Redesigning a minibinder against a Salinisphaera poly polymerase protein

The target is a poly polymerase protein from Salinisphaera, possibly just one domain of it: MSAPSLLIKDHMREVMVTFRPDTDVLRAVHLLLENGVSGAPVTDRLGNIVGFLSEKDVMGIALEAGYYADTAGTIDRLMSKKIVTVDAEDSIVQAARIFRDSSMKTLPVMLNGRLAGMLTRRDVLRAFERQR

The starting design is an 89-residue minibinder: MEKIELKIGENEFILEISKSENLFIAFVYAKLSEEESVLLAIVHYVEGKPPVPYLDKESIKEMKNKKELAKAIKKAIEILKKEYEEEKR

The two are predicted to dock like this:
Amino acid sequence: MSAPSLLIKDHMREVMVTFRPDTDVLRAVHLLLENGVSGAPVTDRLGNIVGFLSEKDVMGIALEAGYYADTAGTIDRLMSKKIVTVDAEDSIVQAARIFRDSSMKTLPVMLNGRLAGMLTRRDVLRAFERQR
Amino acid sequence: MEKIELKIGENEFILEISKSENLFIAFVYAKLSEEESVLLAIVHYVEGKPPVPYLDKESIKEMKNKKELAKAIKKAIEILKKEYEEEKR
């Protein structure tokens, strides 16, 4: 290849935070804010992705927390169970199409079925900007 | 992936090391039995950055002797550094 790599693994970020389905919603909101991420994977004990929780998913609870502080519950009922991921060995172009065609701001990156990283819309744009 | 089994004190660990070019990641598991493991950490080695592992705090709460996990992570970092250096020759 005569151009810089367009493989997702060369542009992805490290995993910053994951949740469990039984994570408290208010704790999840805190962790999203503390880590500066728009969303994070929900995993089981083996690290398998079982869902995804985004800022969008928790926005209603943020509005209701002052009203229902003790009833926010766990994230399992809020998380998206339709999980969109990309593979570390796939092209950044595949991720670009997903970002164009959805409201996703960040995508879990898998390596051999393991959660290995995260990829943001900004990461994809930066990758295209660096291309010769 | 390369799989490495370690016994440190009373804990058994499994390290799964990436074999992809230019990707230096290890997954650190507690081995609970021949059929069961639990993810403890993800280690991503990047030259020029401190190797700060992602820790699955829920899984780690269940461990006895957390210093043994630190040793397993240190071993994973050493392996990833060697792979990085060998790839850059």
């Amino acid at each position: 290849m005569s151009a810089p790599s367009l493989l997702i693994k060369d542009h992805m970020r490290e995993v910053m935070v994951t949740f469990r389905p039984d994570t408290d919603v208010l704790r999840a909101v805190h962790l999203l804010l503390e880590n500066g991420v728009s969303g994070a994977p929900v995993t089981d004990r083996l690290g398998n992705i079982v869902g995804f929780l985004s800022e969008k998913d928790v926005m209603g609870i943020a509005l209701e927390a002052g009203y229902y502080a003790d009833t926010a519950g766990t994230i399992d009922r809020l998380m998206s169970k339709k999980i969109v991921t990309v593979d570390a060995e796939d092209s950044i172009v595949q991720a670009a199409r997903i970002f164009r065609d959805s409201s996703m701001k960040t995508l879990p990156v898998m390596l051999n079925g393991r959660l290995a990283g995260m990829l943001t819309r900004r990461d994809v744009l930066r990758a295209f900007e660096r291309q010769r | 992936m390369e799989k490495i089994e370690l016994k440190i004190g009373e804990n058994e660990f499994i390290l799964e090391i990436s074999k992809s070019e230019n990707l230096f990641i290890a997954f650190v598991y507690a081995k609970l039995s021949e059929e069961e493991s639990v993810l403890l950490a993800i280690v991503h080695y990047v030259e020029g950055k401190p190797p700060v592992p992602y820790l699955d705090k829920e899984s780690i709460k269940e461990m006895k002797n957390k210093k043994e996990l630190a040793k397993a992570i240190k071993k994973a970092i050493e392996i990833l550094k060697k792979e990085y250096e060998e790839e850059k020759r």

The site is mostly loops, with one strand and a little helix. The target presents K9, a stretch from M12 to R20, a loop carrying R45, L46 and G47, the acidic E89, and a segment from L111 to A116. The binder meets these with its strands, nearby loops and the start of its helix.

All structures and outcomes here are computed predictions, and none has been tested in the lab. Each candidate adds mutations to the template, meaning the best design so far, and is compared with it. Mutations are always in the binder.

Q: What do S20->G, V38->K and V46->Q do to the starting design?

A: The calculation strongly disfavors them. In the template, binder S20 hydrogen bonds to target E89, V38 rests against target R45, and V46 only grazes target E14. Glycine has no hydroxyl to offer E89, and lysine would bring a positive charge up to an arginine. Either could hurt, but the model cannot place this candidate reliably, so these explanations are inferences.

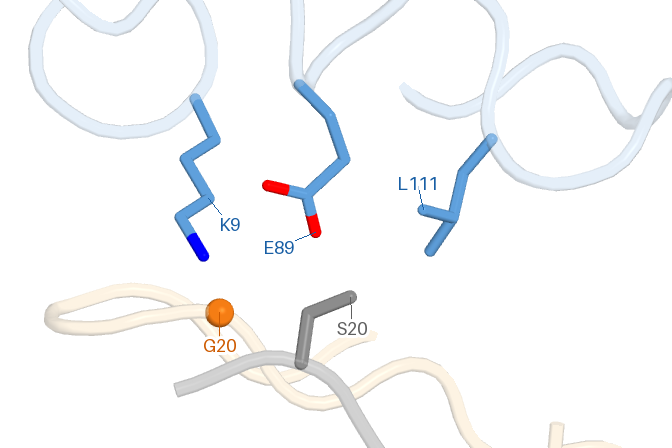
S20->G is overlaid on the template's pose near target K9, E89 and L111, with the old side chain gray, the new one orange and target residues blue. In every panel, a dashed line is a polar contact in that particular model; some don't hold up in repeat predictions, and the text doesn't count them.

Q: How about H44->K, Y54->D and E62->W?

A: Computed binding goes down sharply, and no trustworthy complex emerges. Binder Y54 normally lies along target V15, M16, V17 and T18 and hydrogen bonds to T18, a surface that a small, charged aspartate could hardly cover. Tryptophan cannot replace the salt bridge from binder E62 to target R45, and the H44 ring against target E14 is gone too. The blame cannot be divided among them.

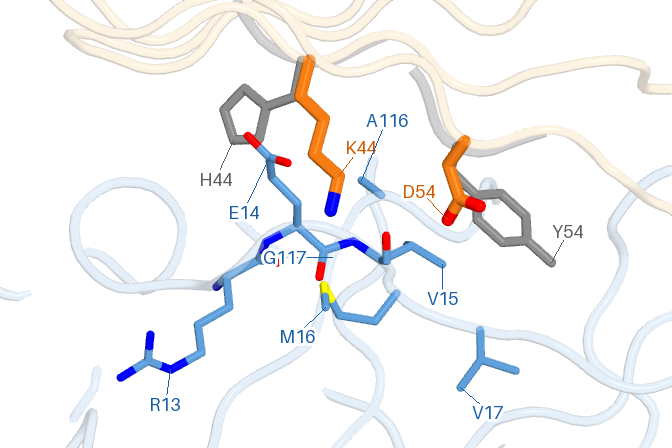
Y54->D and H44->K are overlaid on the template's pose, with target R13 to V17, A116 and G117.

Q: What happens with E36->R and E58->F?

A: This candidate is predicted to bind worse. Binder E36 forms a salt bridge with target R45, and the mutation leaves two positive side chains close together instead. F58 leans on target R20 much as the glutamate does. Contacts around target L111 also shift, but repulsion at R45 is the likeliest cause.

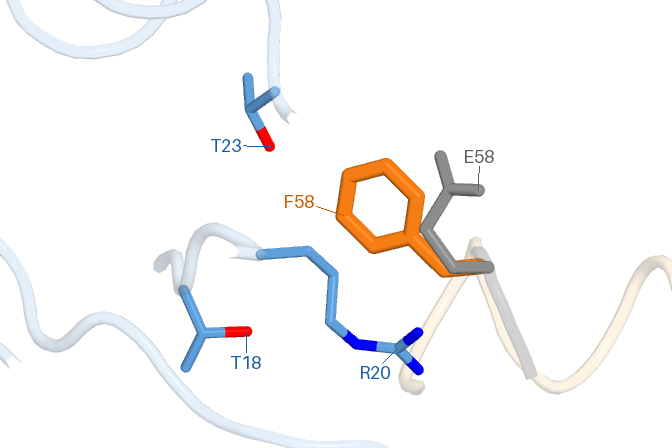
E58->F is shown with target T18, R20 and T23.

Q: Do E21->H and H44->N make a difference?

A: Computed binding stays about level. Binder position 21 hydrogen bonds to target K9 through its backbone, which histidine can do as well as glutamate. N44 only brushes target E14 and A116, where H44 sits against E14. Elsewhere, binder S18 gains contact with target L111 and N112 while F27 loses A116, so small gains and losses may cancel. The template stays.

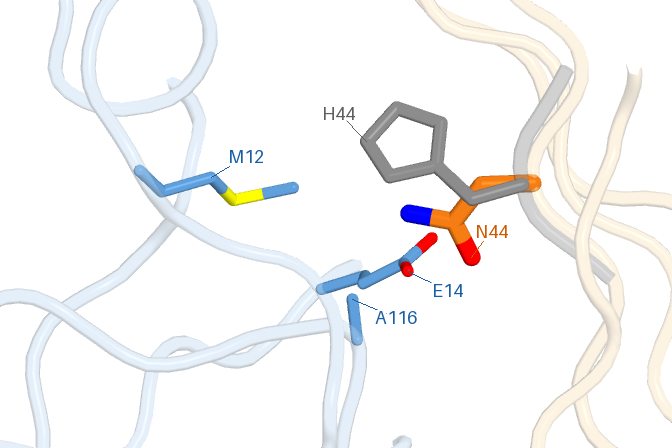
H44->N is shown with target M12, E14 and A116.

Q: What comes of L39->V and E62->D?

A: The prediction is for much worse binding, with no dependable placement of the binder. In the template, binder L39 makes a backbone-to-backbone hydrogen bond with target R45 and lies against L46 and G47, while E62 pairs with the charge of R45. Both replacements keep the chemical class but are shorter. Lost reach around this target loop is one possible reading, though neither mutation is tested alone.

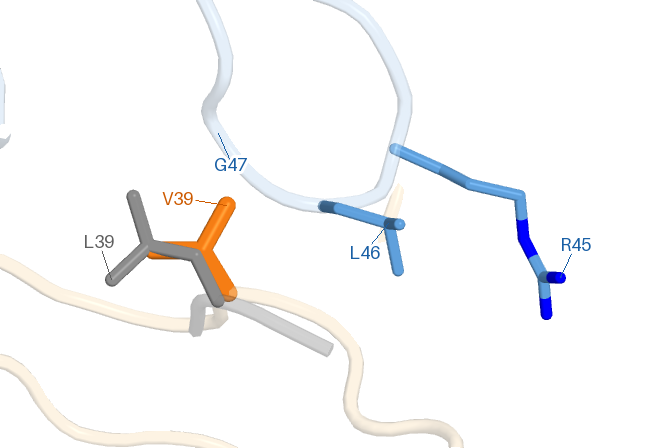
L39->V is shown with target R45, L46 and G47.

Q: How does a candidate with E21->M, S37->D and D56->E fare?

A: It is heavily disfavored by the calculation, and its position on the target is uncertain. Methionine could still make the backbone bond from binder position 21 to target K9, and glutamate keeps the charge that D56 uses to pair with target R20. S37->D may be the more awkward mutation, since it puts a charge beside the hydrophobic target L46, which serine only skims.

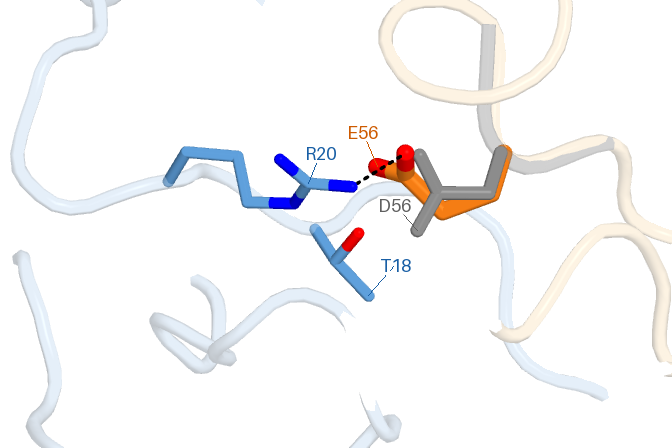
D56->E is shown with target T18 and R20.

Q: What is the effect of S18->K, F27->L and V46->Q?

A: Computed binding falls a long way, leaving no reliable complex to inspect. The ring of binder F27 covers target R114, L115 and A116, and leucine offers less area and no flat face. Binder S18 and V46 have only glancing contact with target L111 and E14, respectively. That makes the lost ring a natural suspect, although V46->Q has now appeared in two strongly disfavored candidates.

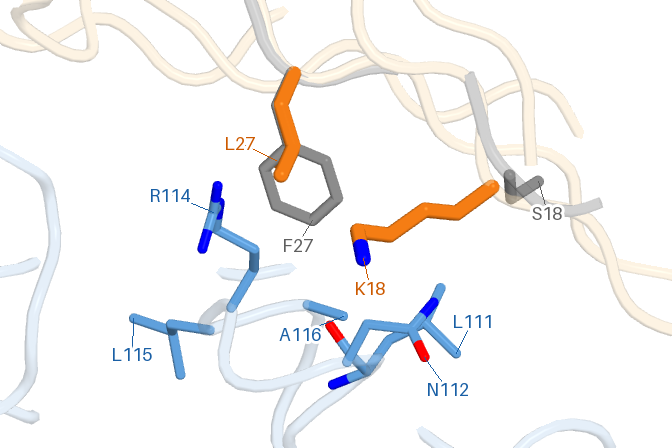
F27->L and S18->K are overlaid on the template's pose, with target L111, N112 and R114 to A116.

Q: And S20->R, V46->L and S59->D?

A: These are predicted to bind far worse, and the model settles on no convincing arrangement. Arginine could in principle pair with target E89, the partner of binder S20, but it is bulky and target K9 is close by. Aspartate likewise looks reasonable for target R20, which binder S59 hydrogen bonds to. V46 is at the fringe, near target E14. The old contacts do not explain the size of the drop.

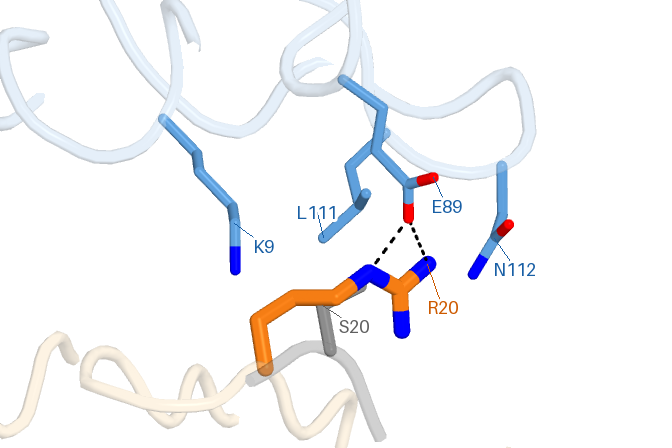
S20->R is shown with target K9, E89, L111 and N112.

Q: Where do E36->D, S37->V and S59->N lead?

A: The calculation favors them, and this candidate becomes the template. Binder D36 keeps the salt bridge with target R45. V37 settles against target L46, giving that leucine a nonpolar partner where serine hardly reaches it. N59 hydrogen bonds to the backbone of target R45, in place of the serine's bond to R20.

Elsewhere, binder S18 picks up target L111 and N112, while Y54 loses some of its hold on V17 and T18. A closer fit around R45 and L46 plausibly explains the gain, but the credit belongs to the set.

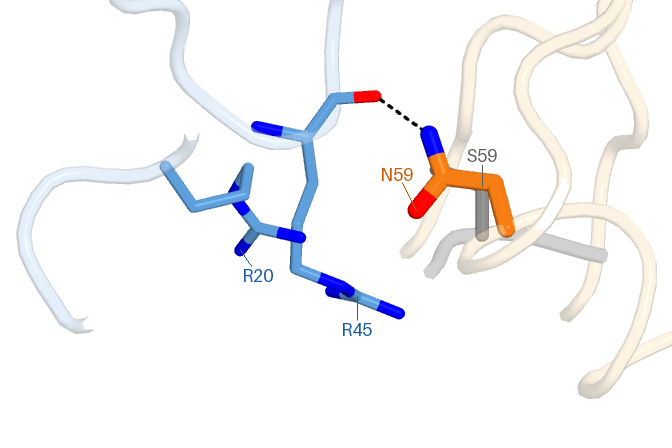
S59->N is shown with target R20 and R45.

Q: What do L32->A, V52->I and Y54->I do to this template?

A: They send computed binding steeply down, and the binder has no clear placement. Binder L32 and V52 make only faint contact with target R45 and E14, respectively, whereas Y54 covers V15, M16 and T18 and hydrogen bonds to T18. Isoleucine is hydrophobic but lacks both the ring and the hydroxyl, which may be the problem. Shrinking L32 could also affect the binder's own fold.

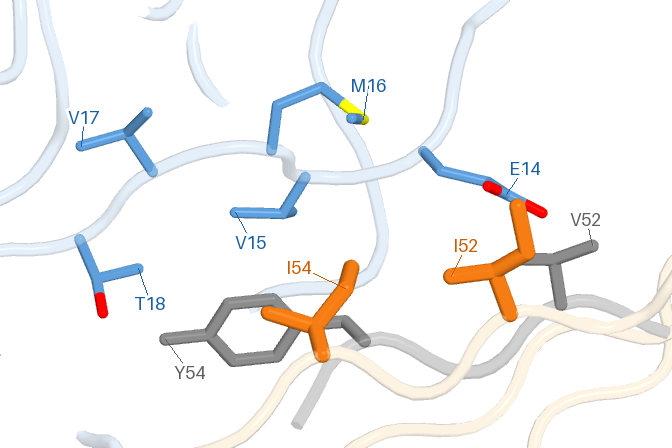
Y54->I and V52->I are shown with target E14 to T18.

Q: How do F27->W and L39->Q fare?

A: Computed binding goes up, so both mutations join the template. Binder W27 keeps the contacts with target R114, L115 and A116, extends to L111, and adds a hydrogen bond to the backbone of L115. Tryptophan suits this spot because it combines a broad ring with an NH donor that phenylalanine lacks.

Binder Q39 preserves the backbone bond to target R45 and the contact with L46 and G47. Binder Y54 also regains target V17, while S18 lets go of L111 and N112. The new contacts point to W27 as the main contributor, though no candidate separates the two mutations.

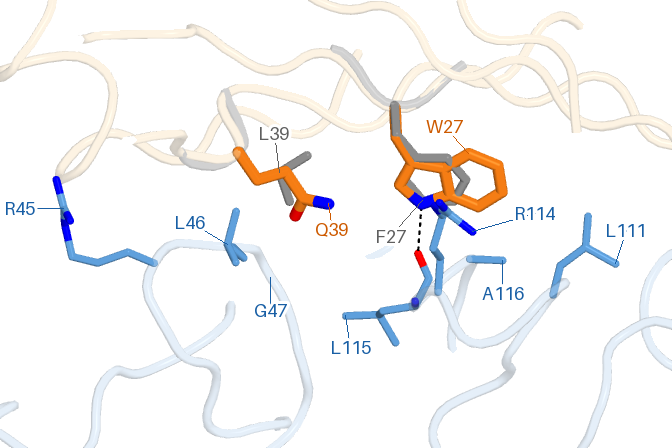
F27->W and L39->Q are shown with target R45 to G47, L111 and R114 to A116.

Q: What changes with E21->Q, V38->W and V52->N?

A: The calculation sees little difference, and the template is kept. Binder Q21 retains the backbone bond to target K9, W38 lies against target R45 as valine does, and N52 remains marginal beside target E14. The salt bridge from binder D36 to R45 disappears, as does the contact of L23 with target L111. Either these are dispensable here or the larger ring makes up for them.

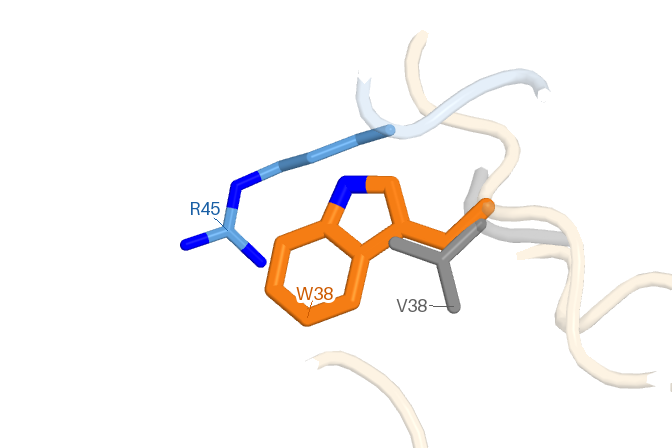
V38->W is shown with target R45.

Q: What about E2->K, S18->A and E21->D?

A: Predicted binding is essentially unchanged, so none is carried forward. Binder position 2 has no lasting contact with either side chain, and A18 only brushes target L111 and N112. D21 trades the backbone bond to target K9 for side-chain contact and a salt bridge. Meanwhile binder S20 loses its hydrogen bond to K9 and L23 loses touch with it, perhaps offsetting the new charge pair.

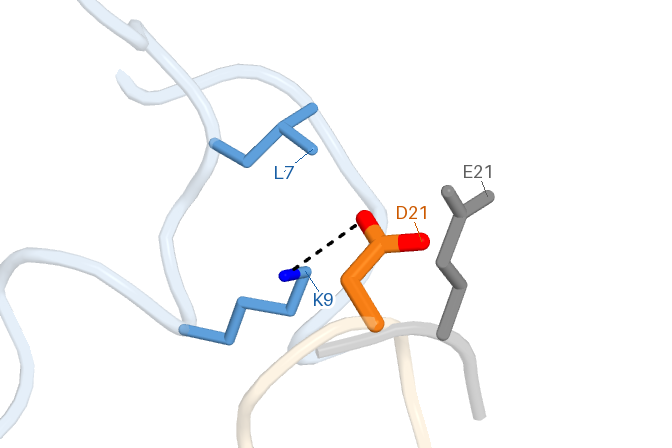
E21->D is shown with target L7 and K9.

Q: What does E21->D do alongside E35->D?

A: The pair is neither favored nor disfavored, and the template stands. Binder position 35 stays out of steady contact, so this is a cleaner look at D21, which again forms a salt bridge with target K9. Exposed charge pairs often add little, because both partners are already well solvated by water, and that may be the case here.

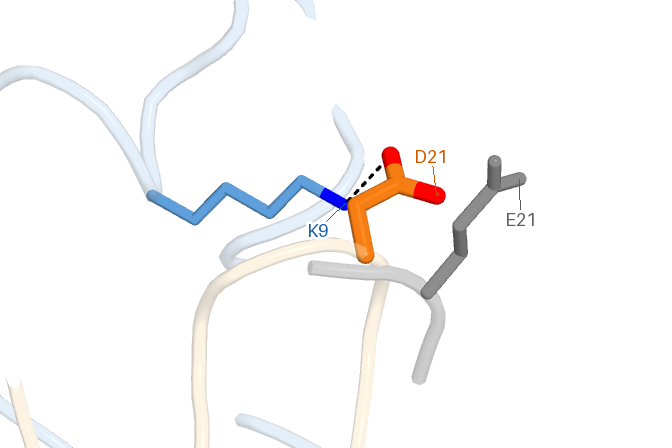
E21->D is shown with target K9.

Q: What is the result of V37->G, N59->I and E62->Q?

A: The calculation disfavors this candidate. Glycine removes the side chain that binder V37 sets against target L46. In the current template, binder N59 hydrogen bonds to both target R20 and the backbone of R45, and isoleucine can do neither. Neutral Q62 loses the salt bridge and has no steady target contact. Binder S20 also drops its hydrogen bonds to target K9 and E89, but the shared theme, and probable cause, is a looser hold on the R45 loop.

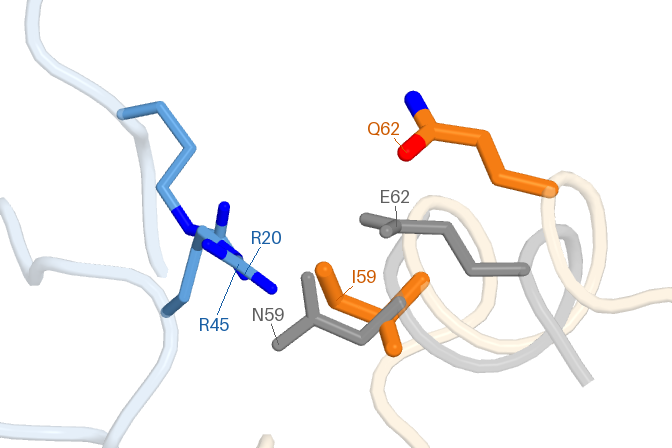
N59->I and E62->Q are shown with target R20 and R45.

Q: How do Q39->T and Y54->R compare with the template?

A: They are predicted to bind worse. Binder T39 keeps the glutamine's contacts with target R45, L46 and G47. R54 still reaches target V17 and hydrogen bonds to T18, but it leaves V15 and M16, and binder I42 loses V15 as well. This suggests that the tyrosine's coverage of the loop matters beyond its hydrogen bond, though a cost from threonine cannot be excluded.

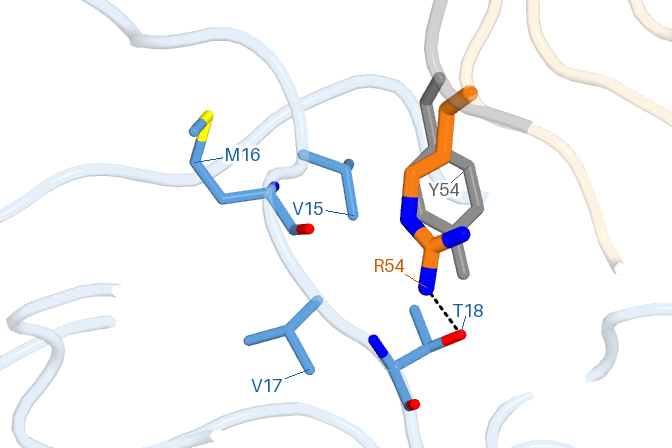
Y54->R is shown with target V15 to T18.

The best design overall carries F27->W, E36->D, S37->V, L39->Q and S59->N. It is predicted to bind far better than the starting design, and the model is confident about its interface.

Its sequence is: MEKIELKIGENEFILEISKSENLFIAWVYAKLSEEDVVQLAIVHYVEGKPPVPYLDKENIKEMKNKKELAKAIKKAIEILKKEYEEEKR

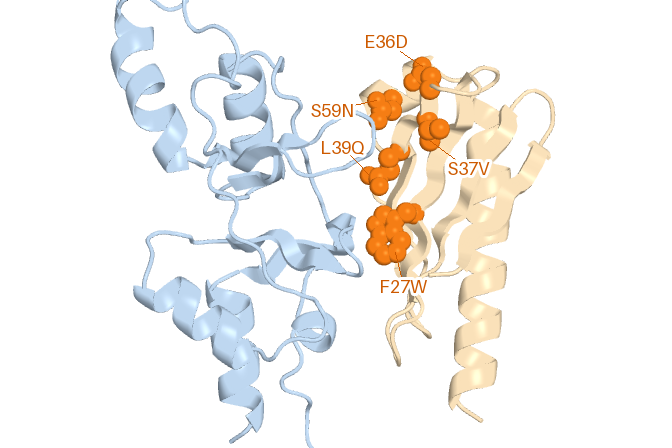
The final complex is shown with the target pale blue, the binder pale orange and the side chains that differ from the start as orange spheres.

So what does this target want? The predictions favor aromatic residues at two binder positions: tryptophan at 27, covering target L111 and R114 to A116 and bonding to the L115 backbone, and tyrosine at 54, spread along target V15 to T18. They also favor a binder that surrounds the target's R45 loop, with acids at 36 and 62, valine at 37 against L46, a backbone hydrogen bond from Q39, and asparagine at 59 reaching R20 and the R45 backbone.

In support, the modelled interface has binder E16 paired with target R114, S20 bonded to K9 and E89, and hydrophobic L23, I25 and I42 against M12, A116 and V15, respectively. Binder position 21 accepts histidine, glutamine or aspartate with little predicted change, and 38 accepts tryptophan.

The calculations argue against positive charge beside target R45, a smaller side chain at binder position 27, and glycine or aspartate at 37. Every candidate that replaces binder S20, V46, Y54 or E62 is also disfavored. Because mutations always come in groups, these are leanings of the predictions, with no single residue proven essential.